# Fitting a minibinder to ribosomal protein bS6

The starting design is a 79-residue minibinder with three helices and a closing loop. Its second helix lies across the β-sheet of the target, bacterial small ribosomal subunit protein bS6, while the third helix and loop follow one of the sheet's strands.

Target: MREYETVYIASPELSQTQVAALNQRIHDIIEKQGGRLFYARDMGMRTLAYPIQKSKKGIYTCLDYAAQGDVVSQIERVLRLDETILRFLTVLKQDEIDVEARAAEIIARGEGESAPQTSTDFQFEPESSIPEEDE

Starting design: GLLEALRRIVEKVKKAYKNGDEEERREITIKFLEFAELMEVIRRKISPEEFERFRRVFEEEASKVFGTPVRVDDFFIVQ

The predicted pose of the binder on its target:
């Protein structure tokens, strides 16, 4: 099974809820064909190097996933037909992976961290706080 | 020219992508995606024949770097 990364840029007007819904649709496409979405990383709002349709900013999301068959084409079709998506690009990260081993590696390296586990490097700790959210 | 500049950019991307860690690779992907924003401007400023040559070079070189079929039209998807 191959590992891919898809980066997409959404209209700055999208809410976090709308982005999460899009990521869930993409997750469903991947899962339906036996793949695995490892993470959807919010890269934040960034200023575009060149405006698109008068928009000077975009919300960047990075998806890391294992898939095979035409899953990439299906994901890109969803992104292409969605008027709130400004641009996207998919990269083949690895030609053949062990999905469970790669998932464990991602966790150990913190590759999907837009979640609290990365931010806790500076956090002292008392661990009276919630260990982290499931979402 | 434009094609030579494109080839130089893609070669820099390829070299940096090969040698980078995951964060460096992601930033390079983002920069390439932002560079592709210029595709609409380029399409408007050159002849269709020149753009077709540019498309072939761009798609061929980018597909080698990213390991997926890259289509210029996907960078022009303005909905």
């Amino acid at each position: 099974m191959r590992e891919y990364e898809t980066v997409y840029i959404a209209s700055p007007e999208l809410s976090q809820t709308q982005v999460a819904a899009l990521n869930q649709r993409i997750h469903d496409i991947i899962e339906k064909q036996g793949g695995r979405l490892f993470y959807a990383r919010d890269m934040g709002m960034r200023t575009l190097a060149y405006p698109i349709q008068k928009s000077k900013k975009g919300i960047y999301t990075c998806l890391d996933y294992a898939a095979q068959g035409d899953v990439v084409s299906q994901i890109e079709r969803v992104l292409r037909l969605d008027e709130t998506i400004l641009r996207f690009l998919t990269v083949l990260k690895q030609d053949e992976i062990d999905v469970e081993a790669r998932a464990a590696e991602i966790i150990a390296r913190g590759e999907g961290e837009s979640a609290p586990q990365t931010s806790t490097d500076f956090q002292f700790e008392p661990e009276s706080s919630i260990p982290e959210e499931d979402e | 020219g434009l094609l030579e500049a494109l080839r130089r950019i893609v070669e820099k991307v390829k070299k940096a992508y090969k040698n980078g860690d995951e964060e460096e690779r992601r930033e390079i992907t983002i920069k390439f995606l932002e560079f592709a924003e210029l595709m609409e401007v380029i399409r408007r400023k050159i002849s269709p024949e020149e753009f077709e040559r540019f498309r072939r070079v761009f798609e061929e070189e980018a597909s080698k770097v990213f390991g997926t079929p890259v289509r210029v039209d996907d960078f022009f998807i303005v909905q």

All structures are predicted, and the effect of each change is inferred from a model's assessment of the interface rather than measured. Each round is compared with the parent sequence, the best design so far. Replacements are always in the binder.

## The face of the sheet and its rim

Q: What follows from Y to W at position 17, F to Y at 66 and I to V at 77?

A: The variant is expected to be a weaker binder, with no reliable placement. In the parent sequence, Y17 touches target V91, and F66 of helix 3 covers target L89 and V91. A hydroxyl may suit that greasy patch poorly, but any of the replacements could be responsible.

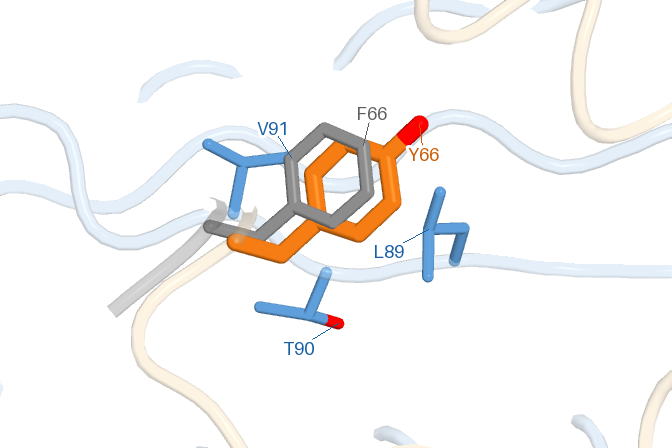
F to Y at position 66 near target L89, T90 and V91, with the old side chain gray, the new one orange and target residues blue. Throughout, dashed lines are the polar contacts of just the one model drawn; the discussion ignores those that don't recur across predictions.

Q: How about V to I at position 10 and T to V at 29?

A: This pair is predicted to be helpful and is carried forward. Position 10 makes no lasting target contact. V29 in helix 2 keeps target V7 and L89, though not V91. Exchanging threonine's hydroxyl for a methyl plausibly suits these nonpolar neighbors.

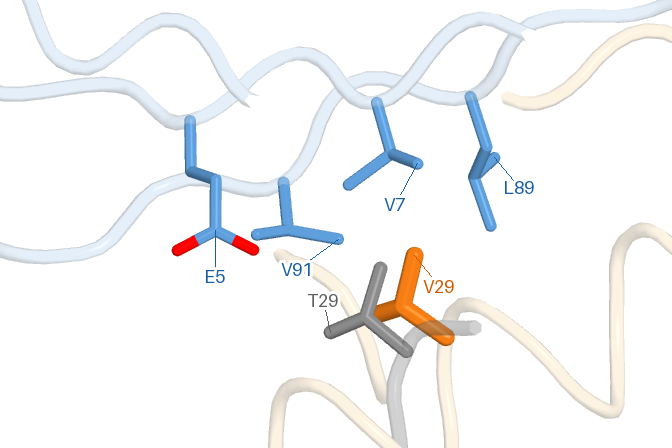
T to V at position 29, with target E5, V7, L89 and V91.

Q: What comes of A to F at position 36 and F to M at 66?

A: A weaker binder is expected. M66 preserves the old contacts, including a backbone hydrogen bond with target L92, while F36 meets target L89 instead of R87. The binder shifts and its V29 loses L89, perhaps crowded by the new ring.

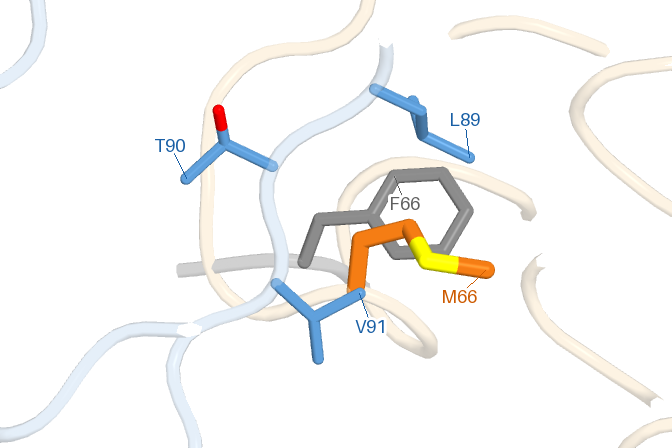
F to M at position 66, with target L89, T90 and V91.

Q: And Y to R at position 17 with D to Y at 74?

A: These are predicted to be harmful. R17 loses a faint contact with target V91. In the loop, Y74 hydrogen-bonds to target E76 and packs against R80 and F88, but gives up aspartate's salt bridge with R80. The binder moves, so the ring may fit awkwardly.

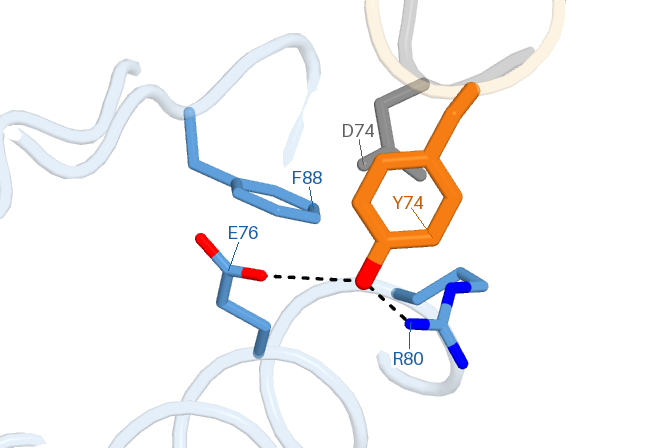
D to Y at position 74, with target E76, R80 and F88.

Q: What about R to Y at position 26, E to R at 34 and F to Y at 66?

A: The result is expected to be a much weaker binder, and no dependable pose emerges. R26 normally pairs with target E5 and hydrogen-bonds to Y39, while E34 hydrogen-bonds to target Y60. Both helix 2 sites change chemistry at once, so their effects cannot be separated.

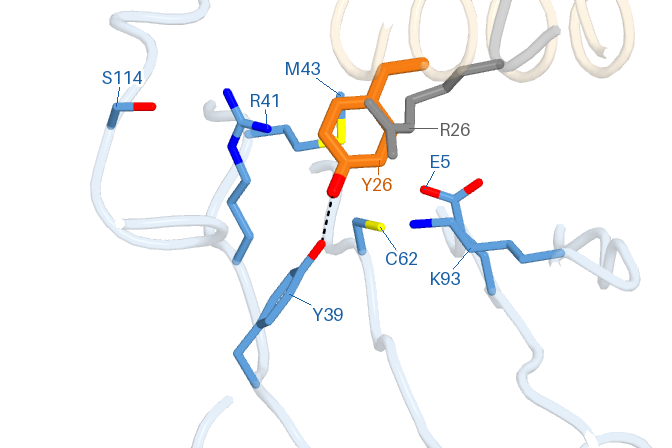
R to Y at position 26, with target E5, Y39, R41, M43 and C62.

Q: How do L to W at position 33, D to E at 74 and F to Y at 75 fare?

A: They are predicted to be very harmful, leaving the placement uncertain. L33 of helix 2 nestles among target V7, I9, R87, F88 and L89. Tryptophan is probably too large there, though the loop replacements may contribute.

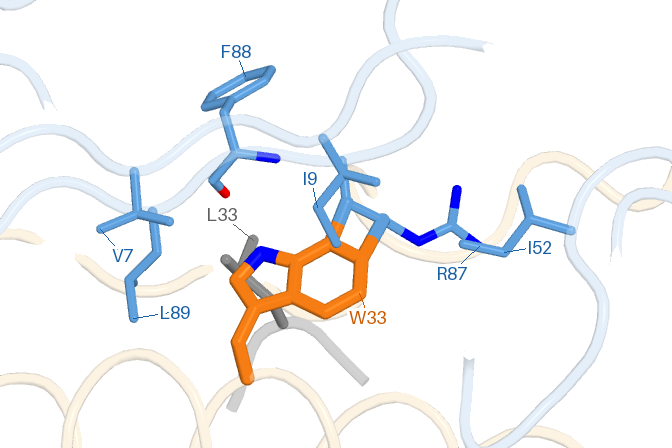
L to W at position 33, with target V7, I9, R87, F88 and L89.

## The loop beside the strand

Q: What happens with G to L at position 67, T to M at 68 and I to M at 77?

A: The set is predicted to be harmless, but no improvement, so the parent sequence stays. L67 packs against target L92, while M68 keeps threonine's packing but loses its hydrogen bond to the backbone of target T90. Gain and loss may cancel.

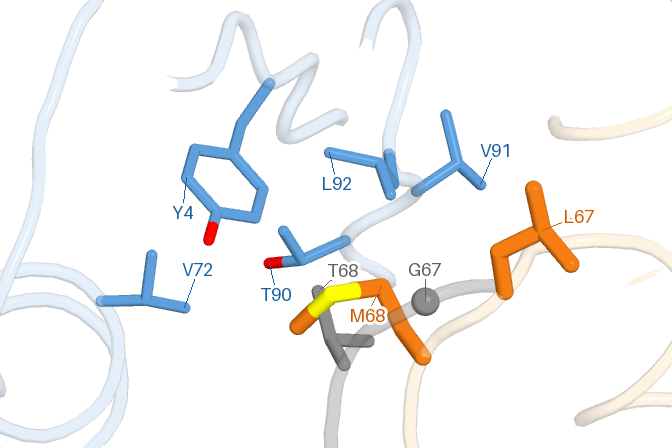
T to M at position 68 and G to L at 67, with target Y4, T90, V91 and L92.

Q: What of L to N at position 38 and T to N at 68?

A: A stronger binder is expected, and it becomes the parent sequence. The pose shifts, with N38 just grazing target Y50. N68 packs less widely than threonine, but keeps the bond to target T90's backbone and adds one to E76. An amide, both donor and acceptor, seems suited to this spot.

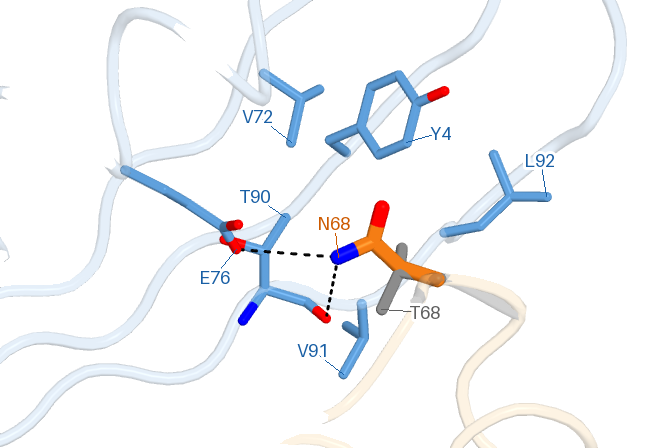
T to N at position 68, with target Y4, E76 and T90.

Q: How do L to E at position 3, M to E at 39 and R to P at 71 turn out?

A: Together they are predicted to be harmful. Positions 3 and 39 have no steady target partner. P71 removes a positive charge near target R80, yet D74 gains a backbone bond to target R87 and stops packing on F88. Proline may distort the loop.

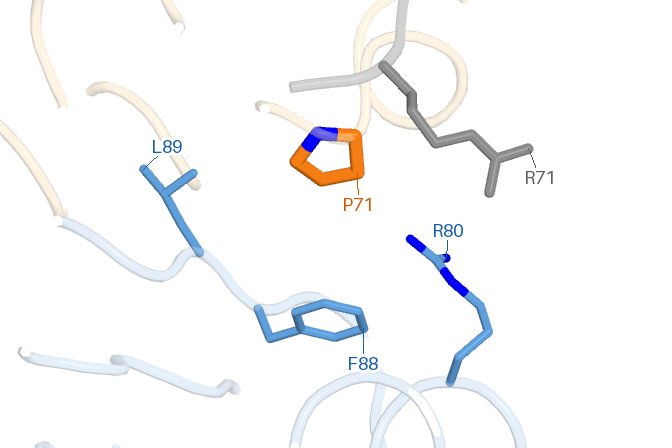
R to P at position 71, with the old binder overlaid on the new pose, near target R80, F88 and L89.

Q: What if R to P at position 71 accompanies I to E at 77?

A: This variant is expected to be a weaker binder. E77 loses isoleucine's contact with target Q53. P71 rests on target F88 while D74 again leaves it. Two setbacks cast suspicion on proline at 71, though it is never tested alone.

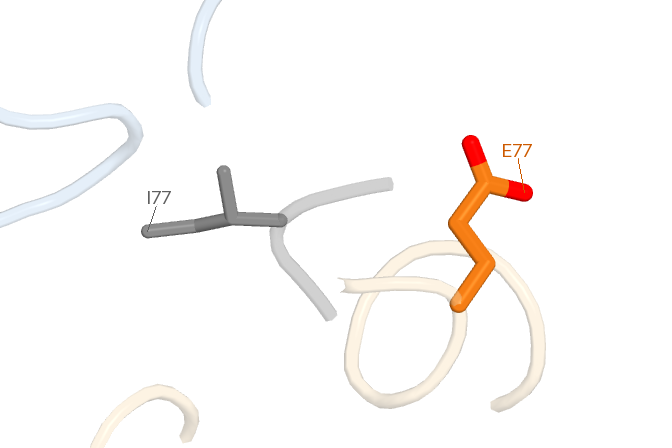
I to E at position 77, with the old binder overlaid on the new pose and no target residue near enough to draw.

## Helix 2 and the loop across the sheet

Q: What results from R to D at position 26, N to W at 68 and I to E at 77?

A: The combination is predicted to be about neutral and is not kept. D26 lies near like-charged target E5 but forms a salt bridge with R41, so this mixed patch offers either charge a partner. W68 spreads over target Y4, G69, V72 and T90 and bonds to E76, possibly offsetting losses such as position 77's contact.

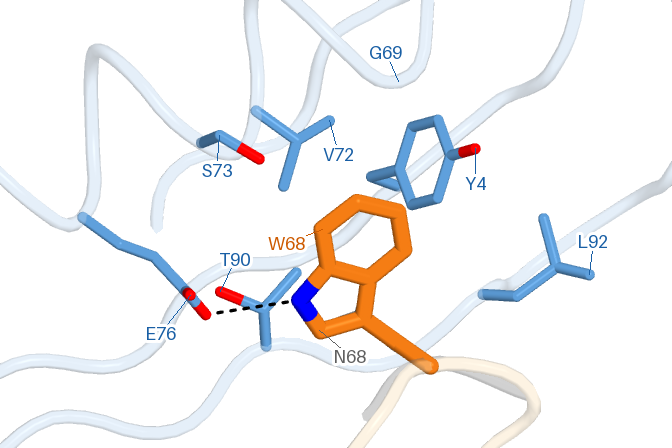
N to W at position 68, with target Y4, G69, V72, E76 and T90.

Q: How about A to G at position 36, D to N at 74 and V to A at 78?

A: The design is expected to be a stronger binder, and all three carry forward. N74 trades the salt bridge with target R80 for a hydrogen bond, and adds a backbone-to-backbone bond with F88. That strand-like pairing is the likeliest explanation, since G36 and A78 only brush the target.

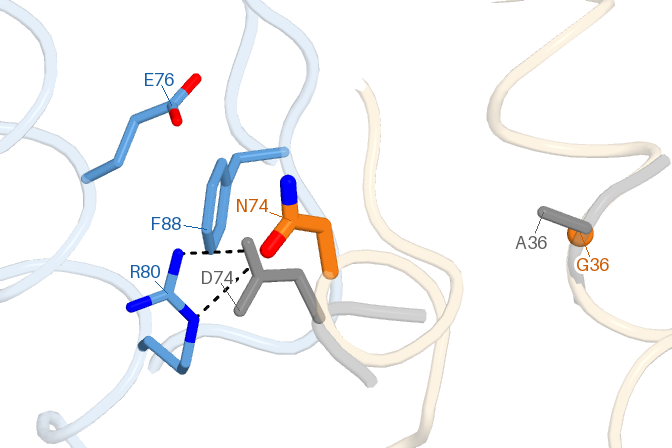
D to N at position 74 and A to G at 36, with the old binder overlaid on the new pose, near target E76, R80 and F88.

Q: What follows from R to F at position 26 and R to G at 44?

A: These are predicted to be very harmful. F26 packs against target V7, M43 and C62 but cannot bond to E5 or Y39, and G44 loses a salt bridge with target E133. Extra nonpolar contact apparently does not repay the polar losses.

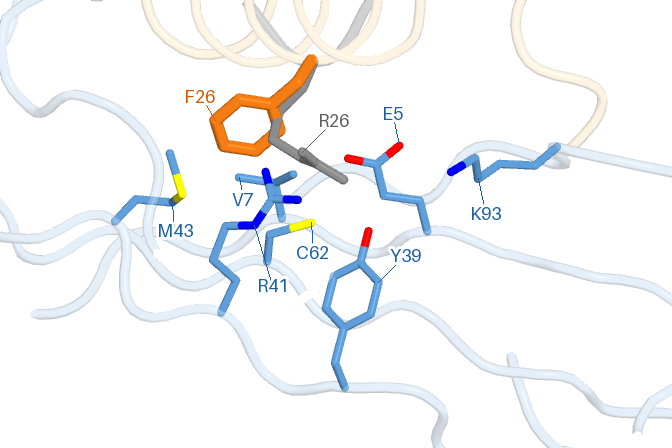
R to F at position 26, with target E5, V7, Y39, M43 and C62.

Q: And V to H at position 13, R to Y at 26 and I to W at 30?

A: A far weaker binder is expected. H13 loses target F124, Y26 replaces the salt bridge to target E5 with a hydrogen bond, and W30 reaches target R46. The binder shifts and its E22 parts from target K93, suggesting that the rings pry helix 2 out of place.

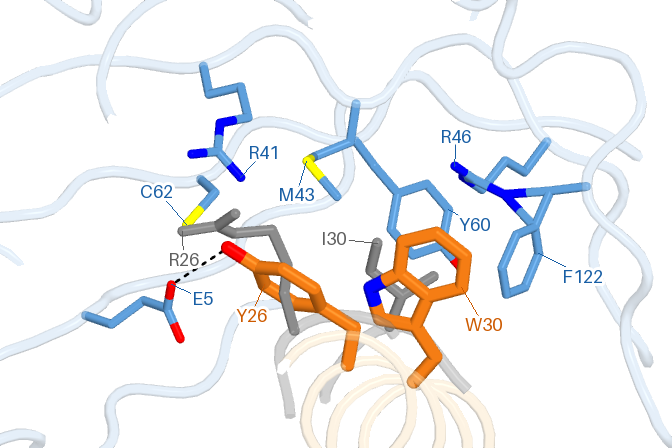
R to Y at position 26 and I to W at 30, with target E5, M43, R46, Y60 and C62.

Q: What comes of I to L at position 30 and F to Y at 76?

A: The pair is predicted to be harmful. Y76, like phenylalanine, hardly reaches target L86. L30 keeps target Y60 but exchanges M43 for V7 as the pose moves, so isoleucine's shape may matter beyond its hydrophobicity.

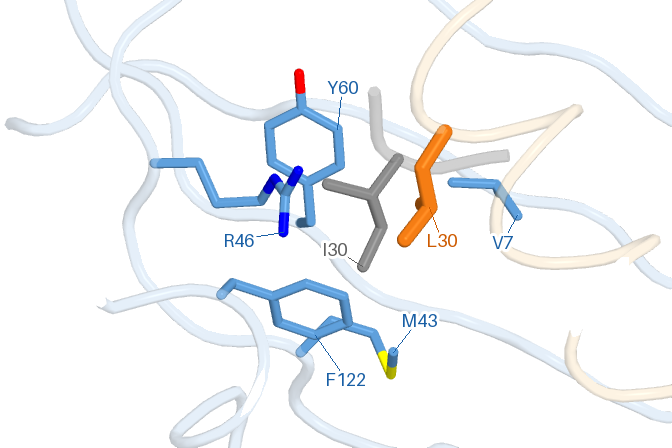
I to L at position 30, with target V7, M43 and Y60.

Q: How do D to S at position 21, A to G at 62 and I to P at 77 fare?

A: They are predicted to be helpful and are kept. Positions 21 and 62 lack steady target contacts, and P77 rests on target L86 as isoleucine did. Proline might stiffen the loop, but the contacts do not explain the gain.

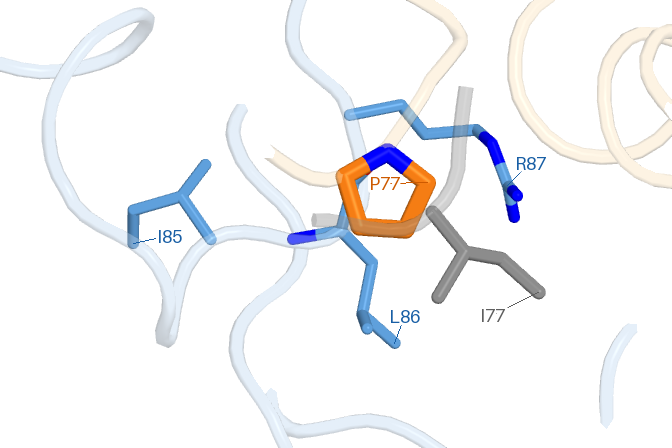
I to P at position 77, with target I85, L86 and R87.

## What bS6 wants from a binder

That last variant is the best overall. Its predicted interface is confident, and it is expected to be a much stronger binder than the starting design.

Final design: GLLEALRRIIEKVKKAYKNGSEEERREIVIKFLEFGENMEVIRRKISPEEFERFRRVFEEEGSKVFGNPVRVDNFFPAQ

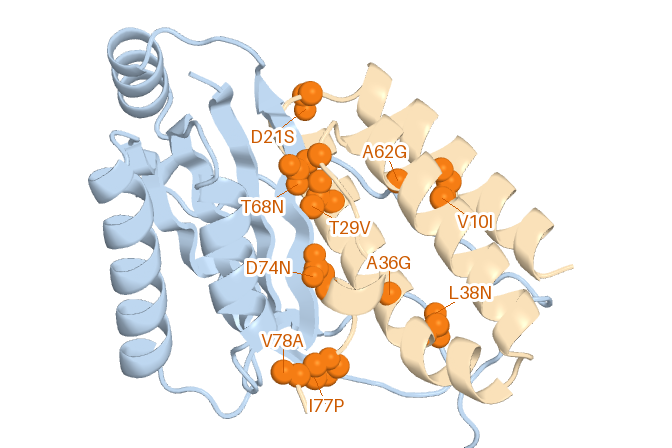
The final complex, with the target pale blue, the binder pale orange and side chains that differ from the start as orange spheres.

The predictions favor a compact nonpolar core on helix 2: V29 and L33 over target V7 and L89, and I30 against target M43 and Y60. Around it, binder R26, E27, E34 and E37 bond to target E5, R46, Y60 and R87, respectively. Position 26 appears to want a charge, with aspartate tolerated in one combination. In the final model, binder V13, I28 and F35 also help hold F122 and F124 of the target's tail.

Along the target strand from F88 to L92, the predictions favor F66 and asparagines at 68 and 74, all hydrogen-bonding to its backbone, with proline acceptable at 77. They disfavor rings at 26, 30, 33, 36 and 74, tyrosine or methionine at 66, leucine at 30 and proline at 71. Because every round combines replacements, each single-position preference remains an inference.